Researcher: The target is a Mur ligase C-terminal domain-containing protein from an unclassified member of the Planctomycetota, and the sequence we have may be just one domain of it. Mur ligases help build the precursors of the bacterial cell wall.
Target sequence: MIVLDYAHTVDSMRSLKHALFENFKFNRLILILGFSQDKDLDNILKEVATVGDSIIVTRSKNPRAALPEDLCQRIEKLCYKQPVIFDNTLDAVIEAKRIATKNDLICITGSAYVAGEAMQVLKAI
The binder is a 65-residue minibinder, two strands followed by a helix and a loop tail.
Starting design: MKYVLVPMIVFNEETGQFFVKTYDRAYKDGDPKFEKELKKYKKLLKKLIKIAKKLNKGEDVDPDV

A model of the two together, with the target as the first chain:
């Protein structure tokens, strides 16, 4: 199962996190994260990245997208985890599908732009 | 507490199908954002149902919301 969600605030991310654990059965949570640079990134990432068993950071083509390297640095500092970095949604989705088993949940979130690009990627492959 | 249904798109890799699932998001009574958020997520839900249907037919979609 792959979830595509538009959460981009602390409160919406908290709700998404709760919904994932209530509505899906999975062994590992694989997160694909991309955010706009104007968001409250530290507090959002503290909420969602802590529950990710594998974390991929990426960006959409939107000019205001936060740099994946900056997301990575924040996650390392806040959660003591090492995300994998991609500079585009296609490669991020391919990597998540490569590492996932059938018992894993993939969740793509952080912005409508990343989620929307991921939908197009999933349709094509 | 008041609740809004927030939609998400789910892709089933086994069937190759997209579908919409909803979850509750809570707002405190009197939250000034509630009416705006309710209207926003109702509109998003309708849009995501259309997007999922188009994706399942192999049609191009504009995911911008």
């Amino acid at each position: 199962m792959i979830v595509l969600d538009y959460a981009h605030t602390v409160d919406s991310m908290r709700s998404l996190k709760h919904a994932l654990f209530e509505n899906f059965k999975f062994n590992r949570l694989i997160l694909i994260l991309g955010f706009s640079q104007d968001k409250d990134l530290d507090n959002i990432l503290k909420e969602v990245a802590t529950v990710g068993d594998s974390i991929i950071v990426t960006r959409s083509k939107n000019p205001r997208a936060a740099l994946p390297e900056d997301l990575c640095q924040r996650i390392e500092k806040l959660c003591y985890k090492q995300p994998v970095i991609f500079d585009n949604t296609l490669d991020a989705v391919i990597e998540a599908k490569r590492i996932a088993t059938k018992n894993d949940l993939i969740c793509i979130t952080g912005s409508a732009y990343v989620a929307g690009e991921a939908m197009q990627v999933l349709k094509a492959i | 507490m008041k609740y809004v249904l927030v939609p998400m798109i789910v892709f089933n890799e086994e069937t190759g199908q997209f579908f919409v699932k909803t979850y509750d998001r809570a707002y405190k009574d009197g939250d000034p954002k509630f009416e705006k958020e309710l209207k926003k997520y109702k509109k998003l839900l309708k849009k995501l149902i259309k997007i999922a249907k188009k994706l399942n037919k192999g049609e191009d979609v504009d995911p911008d919301v």
What does the site look like?

Modeller: The target offers a strand, I2 to D5, flanked by the loop residues M1, Y6, A7, H8 and F24. On one side lies a helix surface running from D11 to N23, and on the other a helix surface from Y113 to K123, with K97 nearby. It is a mixed surface: greasy at I2, V3, L4, L16, M119 and L122, acidic at D5 and D11, basic at K97 and K123. In the starting model, binder strand 1 pairs with the target strand through backbone hydrogen bonds from I9 to L4 and from F11 to I2. Binder strand 2 faces the first helix, and the binder's helix and tail reach Y6 and the second.

Every structure here is a computed model, and every effect on binding is a computed interface score, not a laboratory result.

Researcher: Start in the tail, with P63L. What does P63 do?

Modeller: Binder P63 sits in the C-terminal loop against target G116. The mutation is predicted to leave binding about unchanged, so the starting design remains the running best. L63 still rests on G116 and also reaches Q120. The extra contact is probably with a polar residue's flank, which may be why a greasy side chain adds little.

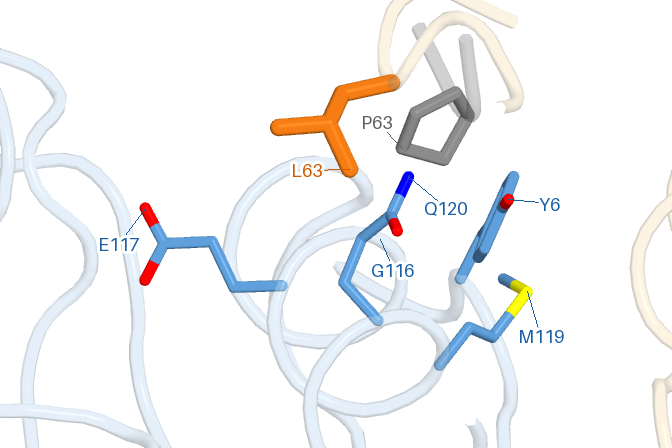
Close-up of P63L, with the old side chain gray, the new one orange and target residues Y6, G116, E117, M119 and Q120 blue. Only one of the repeated predictions is pictured each time, with dashes for its possible hydrogen bonds; the text follows the consensus of the predictions, so the two can differ.

Researcher: Next is M8F, in strand 1. What is M8 touching?

Modeller: Binder M8 lies over target V3, D5 and F24. The predicted effect is neutral, and the running best stands. F8 covers the same three residues, while small contacts slip away elsewhere: V10 from F24, F19 from M1 and K21 from N23. One large hydrophobic side chain seems able to stand in for another here.

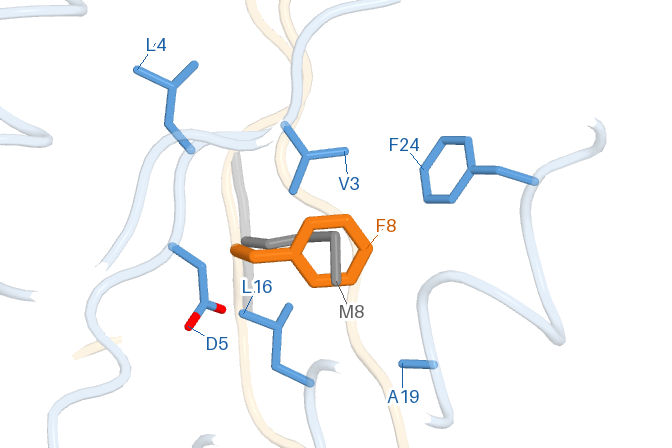
Close-up of M8F, with target residues V3, L4, D5, L16, A19 and F24.

Researcher: Then a pair, Y23R + I51L. Where are those two?

Modeller: Y23 is on strand 2, hydrogen-bonded to target D5 and lying against S15, L16 and A19. I51 is on the helix, only grazing M119. Together the two mutations give no predicted change, and neither is carried forward. R23 keeps the contacts with S15, L16 and A19, forms a salt bridge with D5 and adds a hydrogen bond to S15, while L51 meets M119 more fully. Arginine is long and positively charged, so it plausibly replaces what tyrosine offers beside an aspartate, though the pairing hides each mutation's own effect.

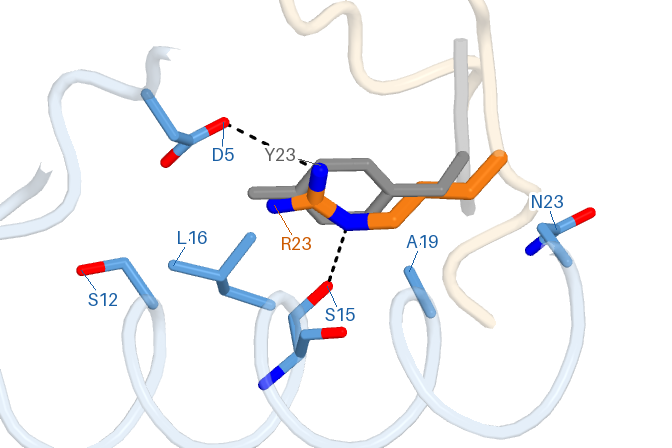
Close-up of Y23R, with target residues D5, S12, S15, L16, A19 and N23.

Researcher: And Y23N, alone at that same position?

Modeller: The starting point is again Y23, with its hydrogen bond to D5 and its contacts along the first target helix. This mutation is predicted to destabilize the complex, so Y23 stays. N23 touches only A19. M8 picks up L16 and A19, but F18 loses L122, R25 loses D11 and L44 loses Y6. Asparagine is polar like tyrosine but much smaller, and is probably too short to cover this stretch.

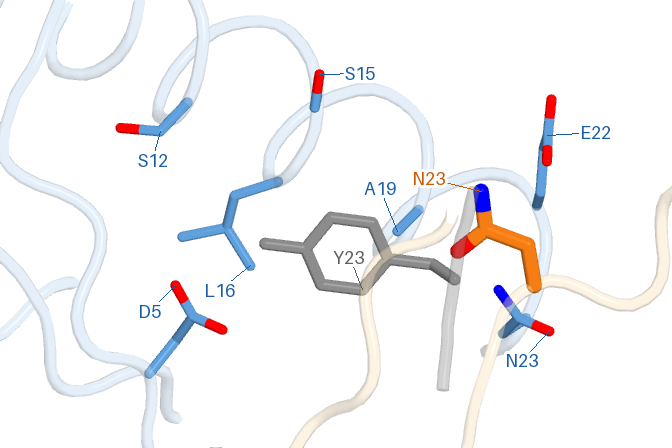
Close-up of Y23N, with target residues D5, S12, S15, L16, A19, E22 and N23.

Researcher: Another pair: V10N + F18W, one on each strand.

Modeller: V10 touches target F24, and F18 sits against L122 and K123. The modelled interaction gets much weaker, and the running best is unchanged. The model can't place the altered binder reliably, so there are no new contacts worth reading. A polar asparagine replacing a greasy valine is a plausible problem, and so is the bulkier tryptophan, but nothing here separates them.

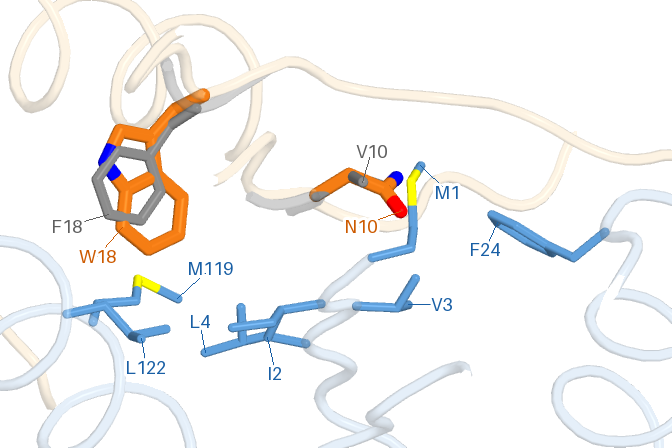
Close-up of F18W + V10N, with target residues M1, I2, V3, L4, F24, M119 and L122.

Researcher: On the helix, L48A. What would be trimmed away?

Modeller: L48 lies against target Y6, as does L44 one helical turn earlier. Trimming it is predicted to make little difference to binding, and L48 is kept. A48 has no lasting contact with the target. Since L44 and V65 also reach Y6, the neighbors may cover for the missing bulk.

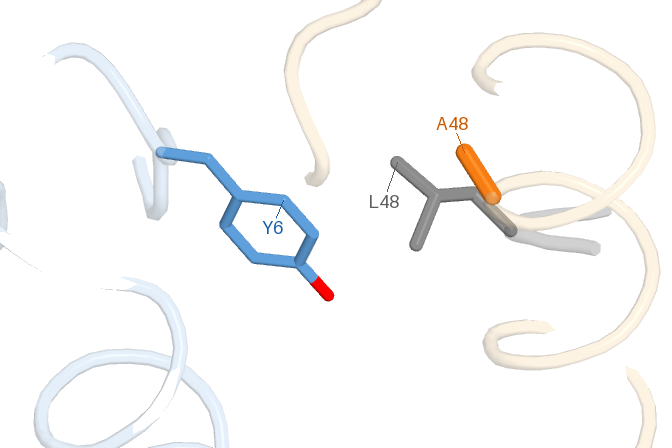
Close-up of L48A, with target residue Y6.

Researcher: Now F11Y + R25L, again one on each strand.

Modeller: F11 makes the backbone pairing with target I2 and covers I2 and L122. R25 lies along D11, S12 and S15, with no salt bridge in the model. The pair is predicted to improve binding and becomes the running best. Y11 repeats every contact of F11. L25 keeps D11 and S12 but gives up S15, and Y23 now also rests against D5. The contacts don't explain the gain clearly, and the pair alone can't say which mutation matters.

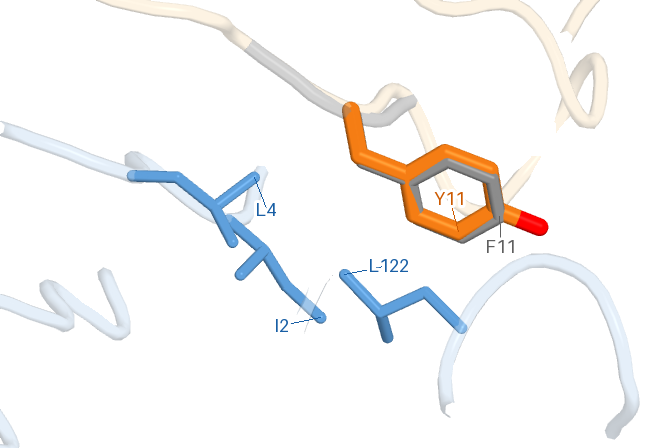
Close-up of F11Y, with target residues I2, L4 and L122.

Researcher: On that new background, Y41P, near the start of the helix?

Modeller: Y41 does little at the interface beyond brushing target S12. The predicted effect is negative, and the mutation is dropped. P41 has no steady contact, and the strands shift: V10 trades F24 for M1, M8 loses D5 and N12 loses M1, while F18 gains M119 and Y23 gains N23. Proline fits poorly inside a helix, so the harm probably comes through the binder's own fold rather than through the lost touch.

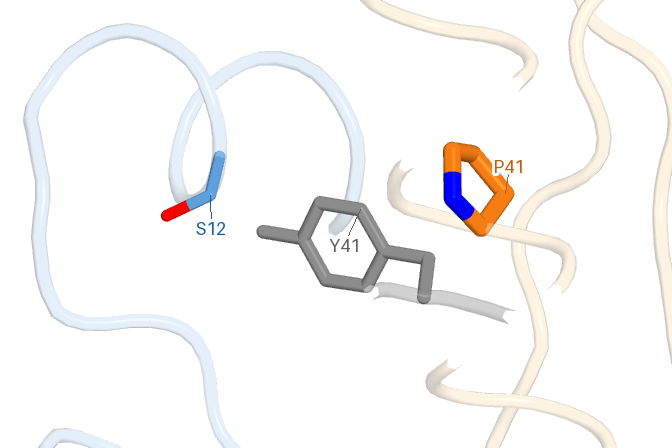
Close-up of Y41P, with target residue S12.

Researcher: Back to position 25, with L25N.

Modeller: L25 rests on target D11 and S12. Putting asparagine there is predicted to weaken binding severely, so L25 remains. N25 makes a hydrogen bond to S15 but no longer covers D11 or S12, and Y23 loses its contact with D5, though F18 gains M119. The new hydrogen bond apparently doesn't repay the lost hydrophobic cover.

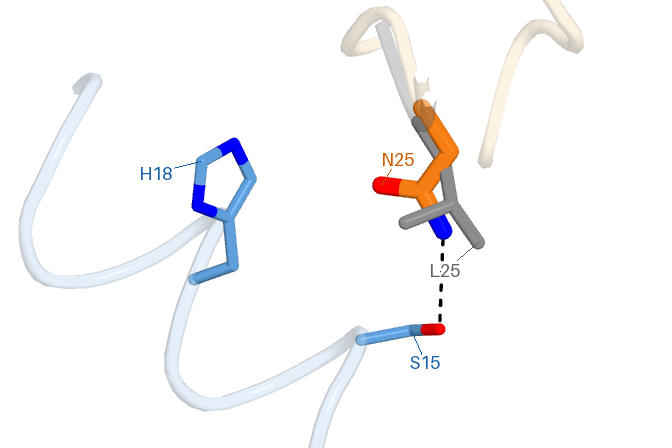
Close-up of L25N, the old binder laid onto the new pose, with target residues S15 and H18.

Researcher: What about Y11F, which puts the original residue back at 11 while keeping L25?

Modeller: Y11 has the backbone pairing with target I2 and sits on I2 and L122. The complex is predicted to be about as stable either way, and Y11 stays in the running best. F11 makes the same contacts. The two side chains differ only by a hydroxyl, which seems to count for little here. That also points to R25L as the main source of the earlier paired gain.

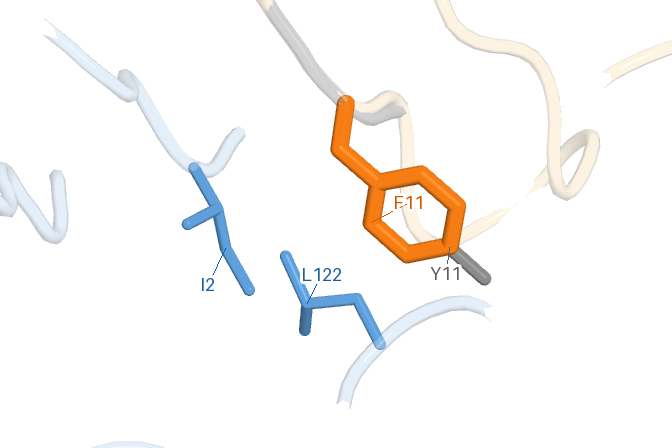
Close-up of Y11F, with target residues I2 and L122.

Researcher: In the tail, D64N. Does D64 touch anything?

Modeller: Nothing steadily; it sits in the loop close to the second target helix. The mutation is predicted to stabilize the complex, and N64 joins the running best. Its only new contact is a faint one with target Y113. That is too little to account for the gain. Asparagine is nearly the same size as aspartate but uncharged, so losing the negative charge may help, without the contacts showing how.

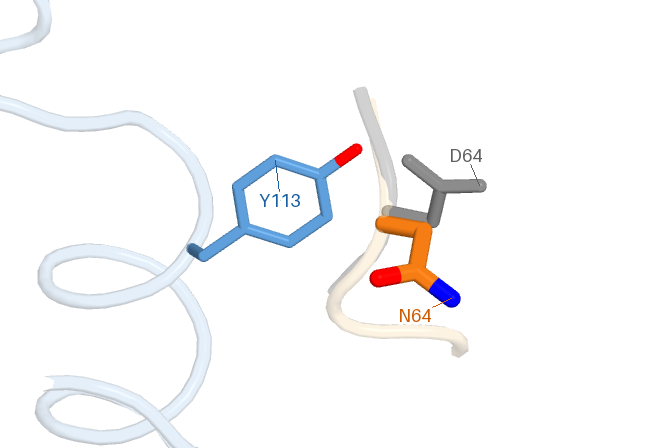
Close-up of D64N, with target residue Y113.

Researcher: Then M8R + L48V.

Modeller: M8 covers target V3, D5 and F24, and L48 lies against Y6. This pair is predicted to impair binding badly, and neither mutation is kept. R8 holds on to D5 alone, with no salt bridge modelled, while V48 still meets Y6. The backbone hydrogen bond from D24 to S15 also disappears, and F18 gains M119. A charged side chain suits greasy V3 and F24 poorly, so M8R is the likelier culprit, but the pair doesn't prove it.

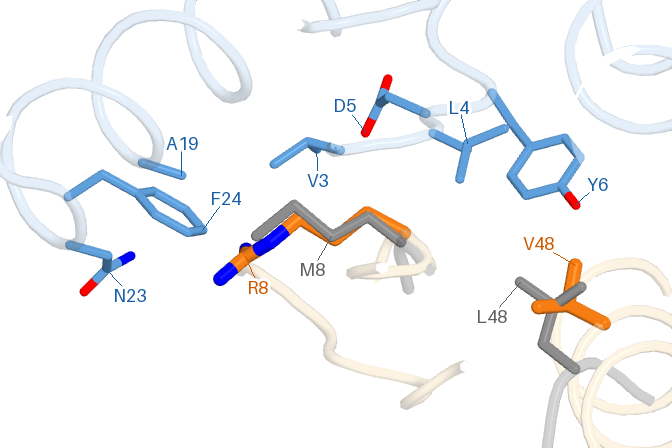
Close-up of M8R + L48V, with target residues V3, L4, D5, Y6, A19, N23 and F24.

Researcher: V61I adds only one carbon, in the tail. What is V61's role?

Modeller: Its backbone hydrogen-bonds to target Q120. Even so small an enlargement is predicted to destabilize the complex, and V61 is retained. I61 lies against Q120 but loses that hydrogen bond, and P63 lets go of Q120 too, while N64 settles more firmly on Y113. The extra bulk may push the loop out of position.

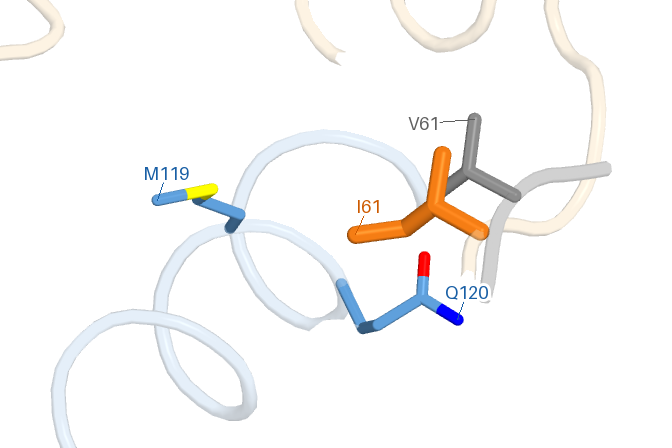
Close-up of V61I, with target residues M119 and Q120.

Researcher: Position 25 once more: L25R, next to an aspartate.

Modeller: L25 is still resting on D11 and S12 of the target. The modelled interaction gets weaker with arginine, and the running best holds. R25 does form a salt bridge with D11 and touches S15, and K21 gains N23, F18 gains M119 and N64 gains Y113. Against that, Y23 loses D5, P63 loses Q120, and the backbone hydrogen bond from D24 to S15 is gone. The charge pairing seems not to make up for those losses.

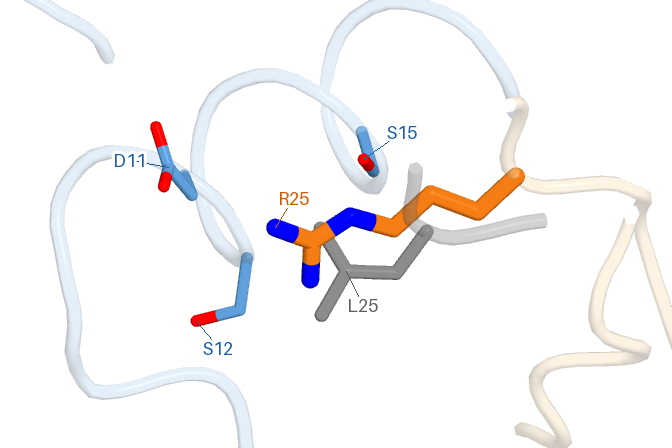
Close-up of L25R, with target residues D11, S12 and S15.

Researcher: E59Q, where the helix gives way to the tail?

Modeller: E59 makes a backbone hydrogen bond to target K123. The predicted effect is negative, so E59 stays. Q59 has no steady contact with the target. Glutamine matches glutamate in size but not in charge, so a negative side chain near the lysine may help hold this end in place.

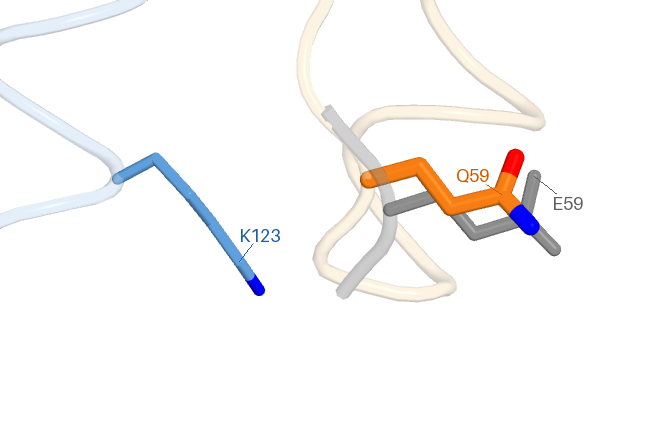
Close-up of E59Q, with target residue K123.

Researcher: And I9V, in the middle of strand 1?

Modeller: I9 pairs with target L4 through the backbone and covers L4 and M119. The mutation is predicted to improve binding, and V9 enters the running best. V9 keeps the pairing and both contacts, and adds Y6; F18 also reaches M119. Valine is slightly smaller and still hydrophobic, so it may simply fit this crowded spot better.

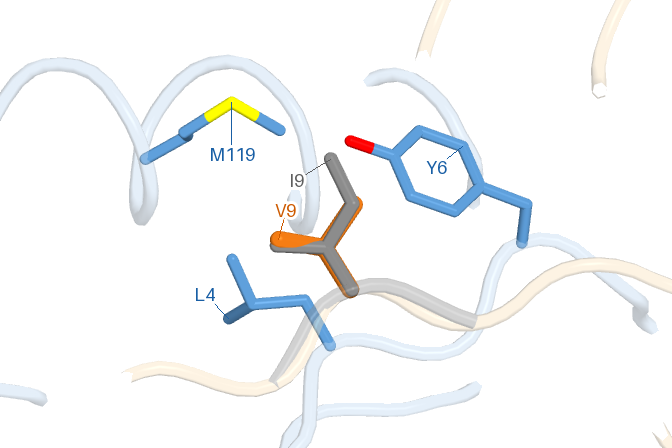
Close-up of I9V, with target residues L4, Y6 and M119.

Researcher: So which design is the best overall?

Modeller: The one that now carries I9V, F11Y, R25L and D64N. It is predicted to bind far more strongly than the starting design, with a confidently modelled interface. Whether it binds in reality is unknown.
Final design: MKYVLVPMVVYNEETGQFFVKTYDLAYKDGDPKFEKELKKYKKLLKKLIKIAKKLNKGEDVDPNV

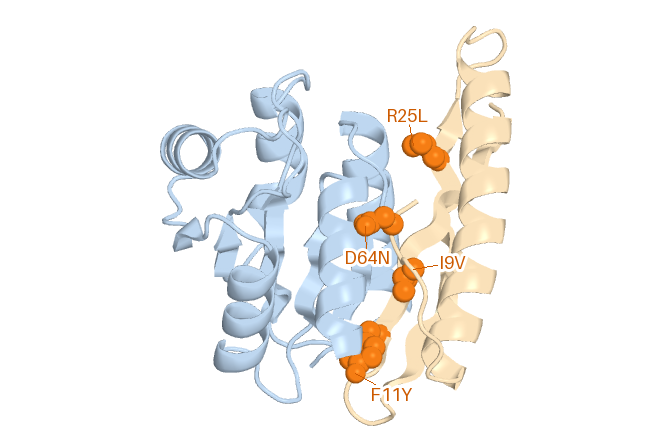
The whole final complex, target pale blue and binder pale orange, with the side chains that differ from the start as orange spheres.

Researcher: What does this target want from a binder, then?

Modeller: The predictions favor a hydrophobic strand 1 paired with the target strand at I2 and L4. Valine is preferred to isoleucine at 9, and phenylalanine and tyrosine do equally well at 11. Position 8 accepts methionine or phenylalanine over V3, D5 and F24; arginine there is suspect, though it was only seen alongside L48V. Asparagine at 10 and tryptophan at 18 fail together, so the blame stays shared.

On strand 2, position 23 needs reach: tyrosine works, arginine appears to match it, and asparagine falls short. Position 25 favors leucine over arginine or asparagine, even with D11 close by.

At the far end, the predictions favor keeping glutamate at 59 and valine at 61, and asparagine over aspartate at 64. Position 63 is tolerant of leucine, and 48 of alanine. Proline at 41 is best avoided. The modelled salt bridges from E13 to K97 and from D60 to K123 look sensible, but no mutation tests them.

The broader lesson is that a new hydrogen bond or salt bridge is no guarantee of a better prediction if it costs good cover or disturbs neighboring contacts.